# Antibody variants against an HMA domain-containing protein

The target was an HMA domain-containing protein from Eubacteriales: MSQIILKVEGMTCNHCKMRVEKALQGVSGVESVKVDLAAKEAVITGDVERDNLVKAIQNAGYSIVE

The starting antibody Fv, numbered sequentially along each chain, was: VH: QVQLVQSGAEVKKPGASVKVSCKASGYTSEVYFMNWMRQAPGQGLEWMGEIMLYNGLLTYADKFQGRVTFTLDTSISTAYMELSRLRSDDTAVYYCARIEVPPGYIAYWGQGTLVTVSS VL: DVVMTQSPLSLPVTLGQPASISCRSSQSLVDTNGKALLHWYLQKPGQSPQLLIYLVSKRASGVPDRFSGSGSGTDFTLKISRVEAEDVGVYYCMQSDDINFTFGQGTKLEIK

A model of the two together, with the target as the first chain:
């Protein structure tokens, strides 16, 4: 299963969810993105490198919790 | 110090298009989104949508979907808003604005561009 | 869309007196951290809007402490403890919680 789960800091509202989803969907190889605001998680499927997803989130002004 | 400088006032006929520019200067390039708003004469403020500066991904407010286009020219630090099929009720002052993330509020506004649509 | 309703829409005030502006949202603006994403702007005559208060109660840089904000959930208030001549303009509340940002209708504050 090509699934990556990221913890995203600063993603607290519906507008934030939309922004994070669009940032991740713009990464080459992404097939699906599902964001859970309560868990502060994004679940990504596809043939992608984690570093590219992290970069997309950071470039949208959000950060990753390790 | 961040400045957002917009193009000058425009007069258009119904059915035409208008393209408003917004040049950002005096900043550290930590701006992640550009937003567009408008304000009809004597009326309140209306959000038109946003563009993600990193990759150009767009959100248009539902009311403007299909008529508005946001673009970027990163080589000159300029964002554009184009509104098509203009109607007289599109007469307004149009603003670009920089948003801070998080928590996602509008902090820095351009000076505004008056677009007048009249026959 | 989230509807933002302000009252009053016109607010004549005597210099030095307090003023209060109400803003109500059609749904809760509370984010997952328990903070309401409600902000206040002032548009002085002939100017662009400027941020006054963000996250309900936080003053933007350079905003005098005579401005304060309060509220919760769906009901919010902007207060000016002593109105000065420079406070003239239209006050807007704005929510940034929803996919579409929306503004209140505005409250025009005038000195009488």
């Amino acid at each position: 299963m090509s699934q990556i789960i990221l913890k995203v800091e600063g993603m607290t509202c519906n507008h934030c969810k939309m922004r994070v989803e669009k940032a991740l969907q713009g990464v080459s190889g992404v097939e699906s993105v599902k964001v859970d605001l309560a868990a502060k998680e994004a679940v990504i499927t596809g043939d992608v490198e984690r570093d590219n997803l992290v970069k997309a989130i950071q470039n949208a002004g959000y950060s990753i919790v390790e | 110090q961040v400045q957002l400088v917009q193009s000058g006032a425009e007069v258009k006929k119904p059915g035409a298009s208008v393209k408003v520019s917004c040049k950002a200067s005096g900043y550290t390039s930590e701006v992640y989104f550009m937003n567009w708003m408008r304000q009809a004469p004597g009326q309140g403020l209306e959000w038109m949508g946003e563009i993600m500066l990193y990759n150009g991904l767009l959100t248009y407010a539902d009311k403007f979907q299909g008529r508005v286009t946001f673009t970027l020219d990163t080589s000159i630090s300029t964002a554009y808003m184009e509104l098509s099929r203009l109607r007289s009720d599109d007469t307004a002052v149009y603003y670009c604005a920089r948003i801070e993330v998080p928590p996602g509020y509008i902090a820095y506004w351009g000076q505004g561009t008056l677009v007048t649509v009249s026959s | 869309d989230v509807v933002m309703t302000q009252s009053p829409l016109s607010l004549p005030v005597t210099l030095g007196q307090p003023a209060s502006i109400s803003c109500r949202s059609s749904q809760s603006l509370v984010d997952t951290n328990g903070k309401a994403l409600l902000h206040w702007y002032l548009q002085k005559p002939g100017q662009s809007p400027q941020l006054l208060i963000y996250l309900v109660s936080k003053r933007a840089s350079g905003v005098p402490d005579r401005f304060s904000g309060s509220g919760s959930g769906t009901d919010f208030t902007l207060k000016i403890s002593r109105v000065e001549a420079e406070d003239v303009g239209v006050y807007y509340c704005m929510q940034s919680d929803d996919i579409n940002f929306t503004f209140g209708q505005g409250t025009k504050l005038e000195i009488k």

All structures and outcomes here were predicted by a model, and none was tested experimentally.

## Heavy-chain E50→W and light-chain F101→D

The mutant combining heavy-chain E50→W with light-chain F101→D ranked far worse than the parent sequence. E50, in CDR-H2, had hydrogen-bonded to target H15 and formed a salt bridge with target R19, both helical residues. F101, in CDR-L3, had rested against the same histidine. The mutant could not be placed reliably, so disruption of this patch was only an inference.

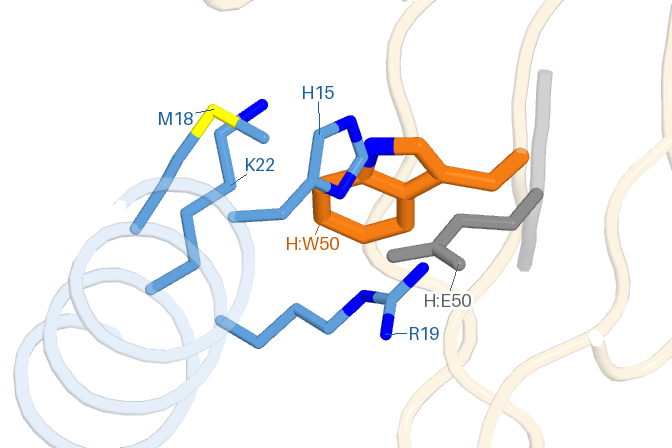
Heavy-chain E50→W is shown with the old side chain in gray, the new one in orange, and target H15, M18, R19 and K22 in blue. Here and below, any dashes link polar atoms that lie close in one sampled model; only those that persist from model to model count as bonds in the text.

## Heavy-chain Y32→N

Heavy-chain Y32→N was predicted to be harmless but brought no gain, and the parent sequence was kept. In CDR-H1, tyrosine had lain against target N59, A60 and G61. Asparagine still touched A60 and hydrogen-bonded to the backbone of N59, perhaps offsetting the lost ring.

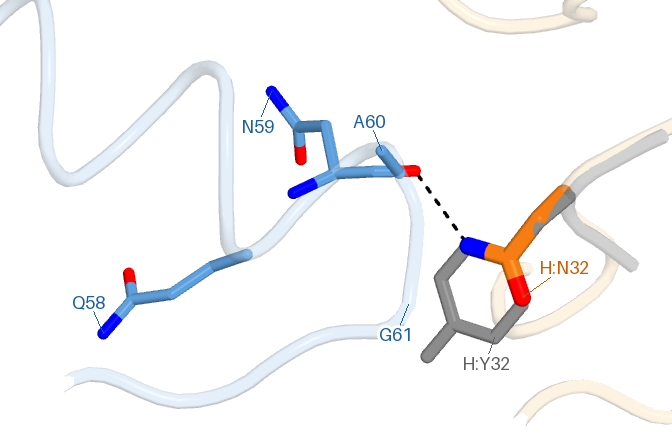
Heavy-chain Y32→N is shown beside target Q58, N59, A60 and G61.

## Heavy-chain I99→V and light-chain F101→R

With heavy-chain I99→V and light-chain F101→R, the mutant came out far behind in the prediction. I99, in CDR-H3, had leaned on target R19, and F101 on target H15. No dependable binding arrangement emerged. A positive charge near R19 may have been unfavorable, although the shorter valine could also have contributed.

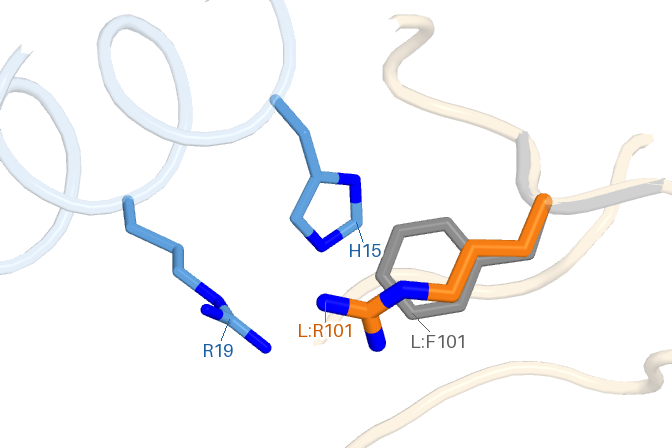
Light-chain F101→R is overlaid on the earlier design's pose, near target H15 and R19.

## Light-chain F101→S

Light-chain F101→S alone was expected to reduce affinity. Serine only grazed target H15, suggesting that the large aromatic ring had provided useful packing. Elsewhere, the backbone of heavy-chain P103 gained a hydrogen bond to target R19, while light-chain N33 lost its bond to target K40.

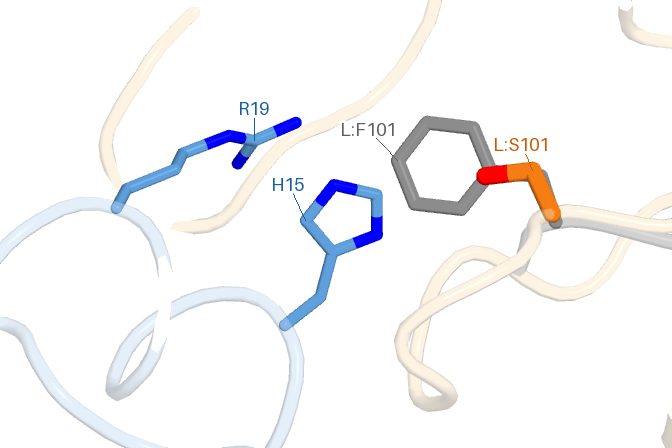
Light-chain F101→S is shown with target H15 and R19.

## Heavy-chain E50→W and light-chain F101→P

Pairing heavy-chain E50→W with light-chain F101→P was predicted to be very harmful. Gone were the carboxylate that had engaged target H15 and R19 and the phenyl ring beside H15. Proline might also have distorted CDR-L3, but the complex was too uncertain to inspect, and neither change could be blamed alone.

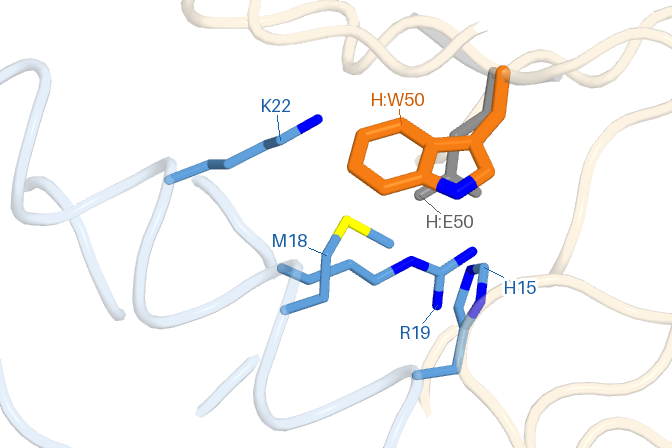
Heavy-chain E50→W is superimposed on the earlier design's pose, with target H15, M18, R19 and K22.

## Heavy-chain Y54→G and light-chain T32→S

Heavy-chain Y54→G with light-chain T32→S ranked about level with the parent sequence and was not carried forward. In CDR-H2, glycine gave up tyrosine's packing and hydrogen bond with target N59. In CDR-L1, serine preserved the hydrogen bonds to target loop residue T12 but no longer reached target L37.

Heavy-chain Y32 also lost touch with target N59 and A60, heavy-chain L57 replaced heavy-chain M52 against target A23, and light-chain D31 met target C13. The contacts around N59 therefore seemed dispensable, or at least replaceable.

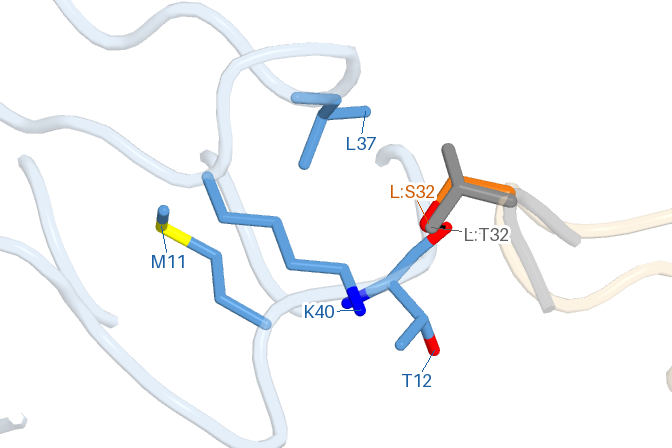
Light-chain T32→S is shown among target M11, T12, L37 and K40.

## Heavy-chain E50→R and light-chain D31→R

The charge reversals heavy-chain E50→R and light-chain D31→R were expected to reduce affinity sharply. D31, in CDR-L1, had touched and hydrogen-bonded to target T12, while E50 had paired with target R19. Repulsion between the new R50 and R19 was plausible, but there was no trustworthy structure, and the changes were not tried separately.

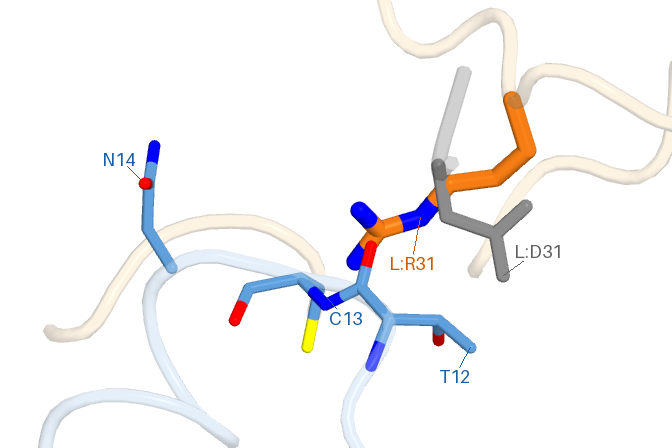
Light-chain D31→R is laid over the earlier design's pose, beside target T12, C13 and N14.

## Heavy-chain I99→E

The modelled interface improved with heavy-chain I99→E, and this mutant became the parent sequence. Isoleucine had merely rested against target R19, whereas glutamate formed a salt bridge with it. The arginine apparently favored another acidic partner alongside heavy-chain E50. Because the change came alone, the gain could be assigned to it.

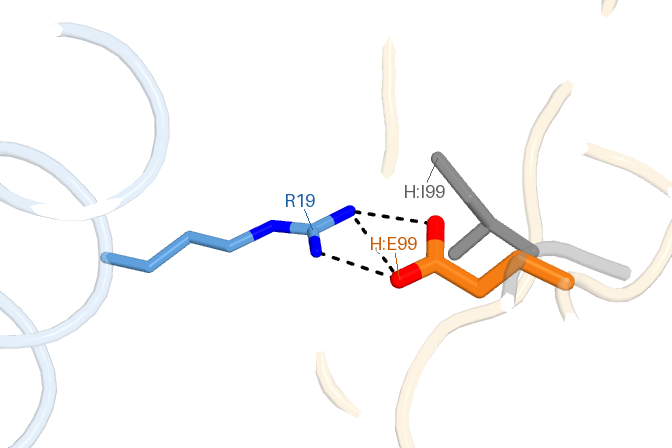
Heavy-chain I99→E is shown next to target R19.

## Light-chain T32→S

On its own, light-chain T32→S left the ranking essentially unchanged, so threonine stayed. Serine retained the backbone-to-backbone hydrogen bond with target T12 and added packing and further hydrogen bonding there. These extra contacts did not translate into a predicted advantage.

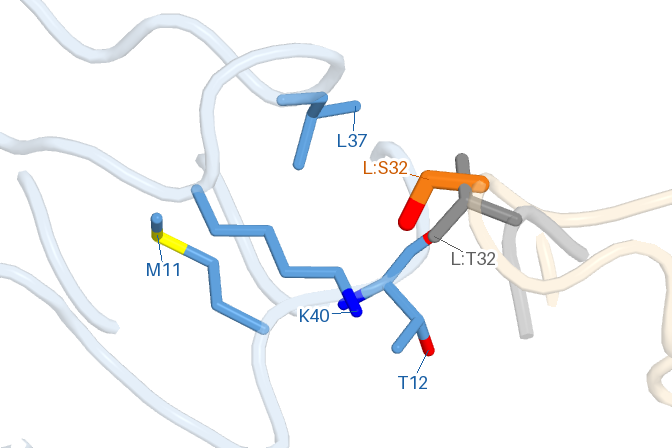
Light-chain T32→S is drawn with target M11, T12, L37 and K40.

## Heavy-chain F33→E

Heavy-chain F33→E, in CDR-H1, was predicted to be neutral and was not adopted. Phenylalanine had lain against target R19; glutamate hardly reached it, and heavy-chain M52 made contact instead. Unlike heavy-chain E99, this acid formed no salt bridge, suggesting that a complementary charge needed suitable geometry to help.

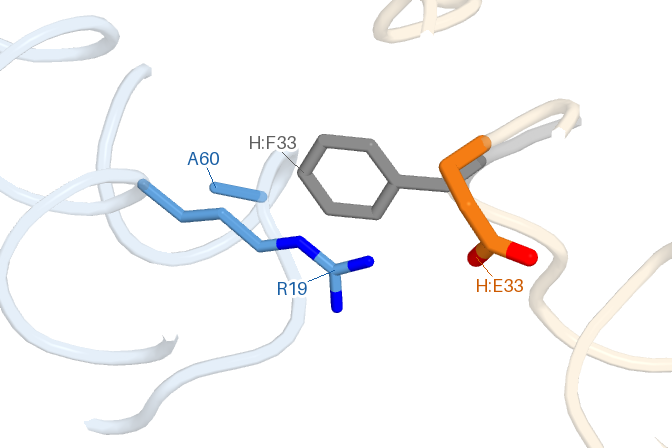
Heavy-chain F33→E is shown near target R19 and A60.

## Heavy-chain T59→Y and light-chain F101→H

The modelled interface deteriorated greatly with heavy-chain T59→Y and light-chain F101→H. In CDR-H2, threonine had touched target M18 and hydrogen-bonded to target K22; tyrosine contacted both but lacked the bond. The new histidine still met target H15. The lost bond, tyrosine's bulk or the more polar ring at 101 might have mattered, but the contacts did not fully explain so large a drop.

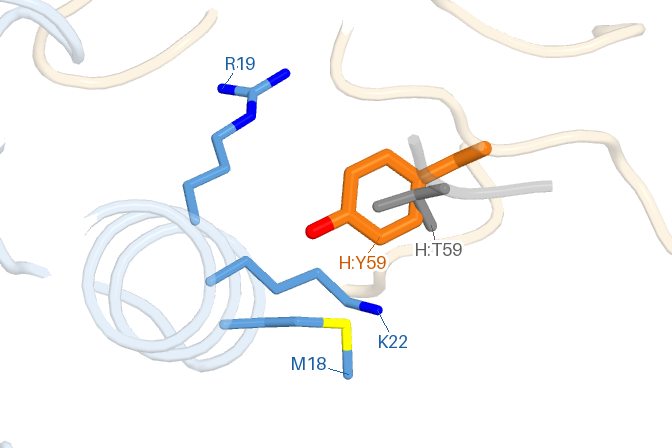
Heavy-chain T59→Y is shown alongside target M18, R19 and K22.

## Light-chain T32→H and D97→S

The light-chain changes T32→H and D97→S came out about even in the prediction, leaving the parent sequence in place. Histidine kept the backbone pairing with target T12, added a hydrogen bond there, and touched target T12, L37 and A38. In CDR-L3, serine preserved the backbone-to-backbone bonds with target N14 and H15. Reliance on main-chain atoms probably made both positions tolerant.

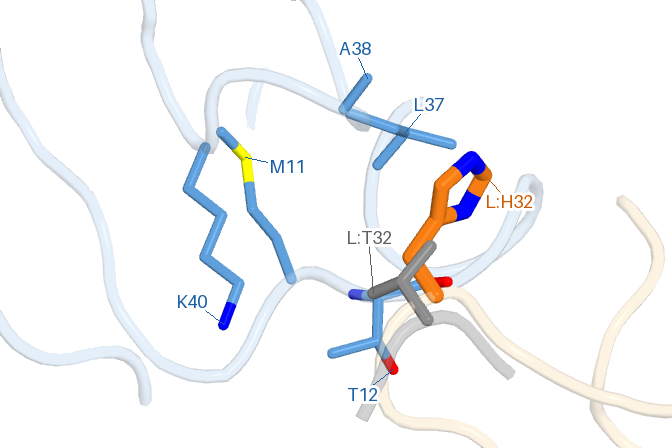
Light-chain T32→H is shown with target M11, T12, L37, A38 and K40.

## Heavy-chain P103→S and light-chain D97→H

Together, heavy-chain P103→S and light-chain D97→H were expected to enhance affinity, and both entered the parent sequence. In CDR-H3, proline had touched target C16, whereas serine made no lasting target contact. Histidine maintained the backbone bonds to target N14 and H15 and added packing against target C13 and N14. That packing may have helped, as might a less constrained CDR-H3, but neither change was isolated.

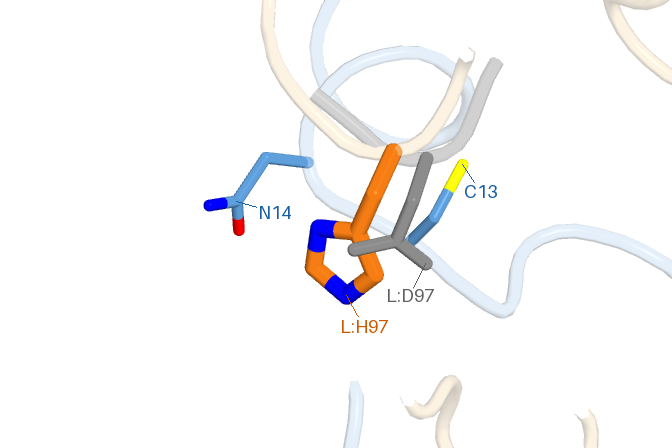
Light-chain D97→H is shown beside target C13 and N14.

## Heavy-chain L57→V and L58→S

The mutant with heavy-chain L57→V and L58→S came out ahead in the prediction and became the parent sequence. Like the CDR-H2 leucines they replaced, valine rested against target K22 and serine hydrogen-bonded to it through the backbone. These unchanged contacts did not explain the gain.

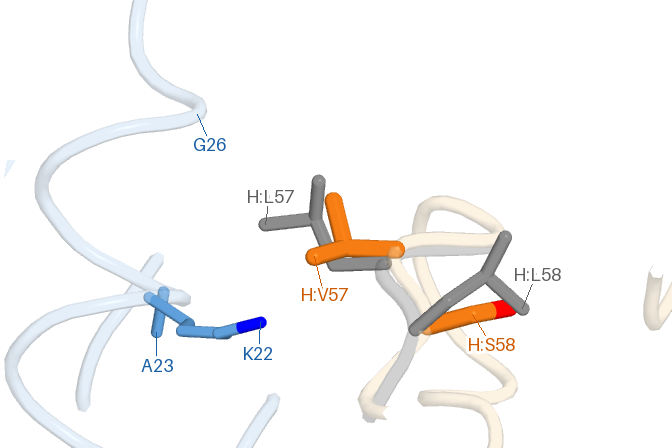
Heavy-chain L57→V and L58→S are shown with target K22, A23 and G26.

## Light-chain H97→L

Light-chain H97→L made little difference to the ranking, and histidine was retained. Leucine kept the backbone bonds to target N14 and H15 and the packing against target C13, but not that against N14. Heavy-chain T59 also lost its hydrogen bond to target K22, which argued against that bond being essential.

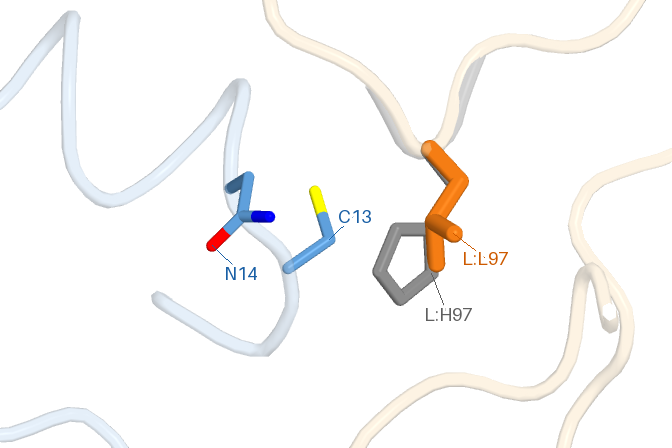
Light-chain H97→L is drawn near target C13 and N14.

## The final sequence and what the target favored

The best design carried heavy-chain L57→V, L58→S, I99→E and P103→S, plus light-chain D97→H. It ranked far better than the start, and its interface was predicted with confidence.

Its sequence was: VH: QVQLVQSGAEVKKPGASVKVSCKASGYTSEVYFMNWMRQAPGQGLEWMGEIMLYNGVSTYADKFQGRVTFTLDTSISTAYMELSRLRSDDTAVYYCAREEVPSGYIAYWGQGTLVTVSS VL: DVVMTQSPLSLPVTLGQPASISCRSSQSLVDTNGKALLHWYLQKPGQSPQLLIYLVSKRASGVPDRFSGSGSGTDFTLKISRVEAEDVGVYYCMQSHDINFTFGQGTKLEIK

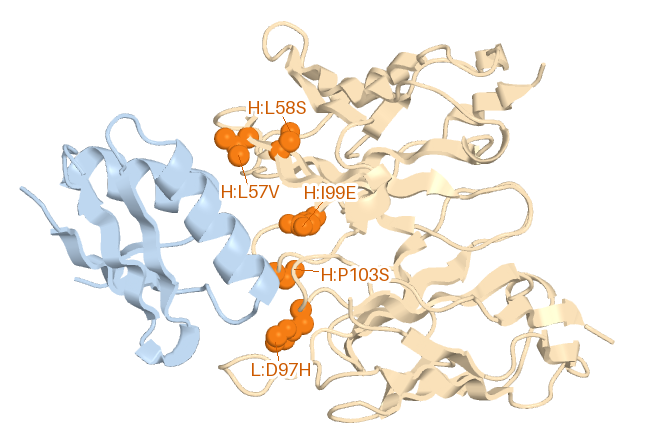
The whole final complex is shown with the target in pale blue, the binder in pale orange, and side chains that differ from the start as orange spheres.

The predictions favored a binder organized around target H15 and R19. Glutamates at heavy-chain 50 and 99 paired with R19, while E50 also hydrogen-bonded to H15, and the aromatic rings of light-chain F101 and heavy-chain framework W47 lay against that histidine.

Light-chain 32 and 97 held target T12, N14 and H15 through backbone bonds and accepted varied side chains. Histidine or leucine at 97, each reaching target C13, did similarly well alongside heavy-chain S103. Near target K22, the smaller valine and serine at heavy-chain 57 and 58 were preferred as a pair, while the aromatic rings at heavy-chain 32, 33 and 54 each appeared replaceable.

The predictions disfavored shrinking light-chain F101 to serine, and every other mutant lacking that phenylalanine also fell behind. They likewise argued against tryptophan or arginine at heavy-chain 50, tyrosine at heavy-chain 59 and arginine at light-chain 31, although these appeared only in paired changes.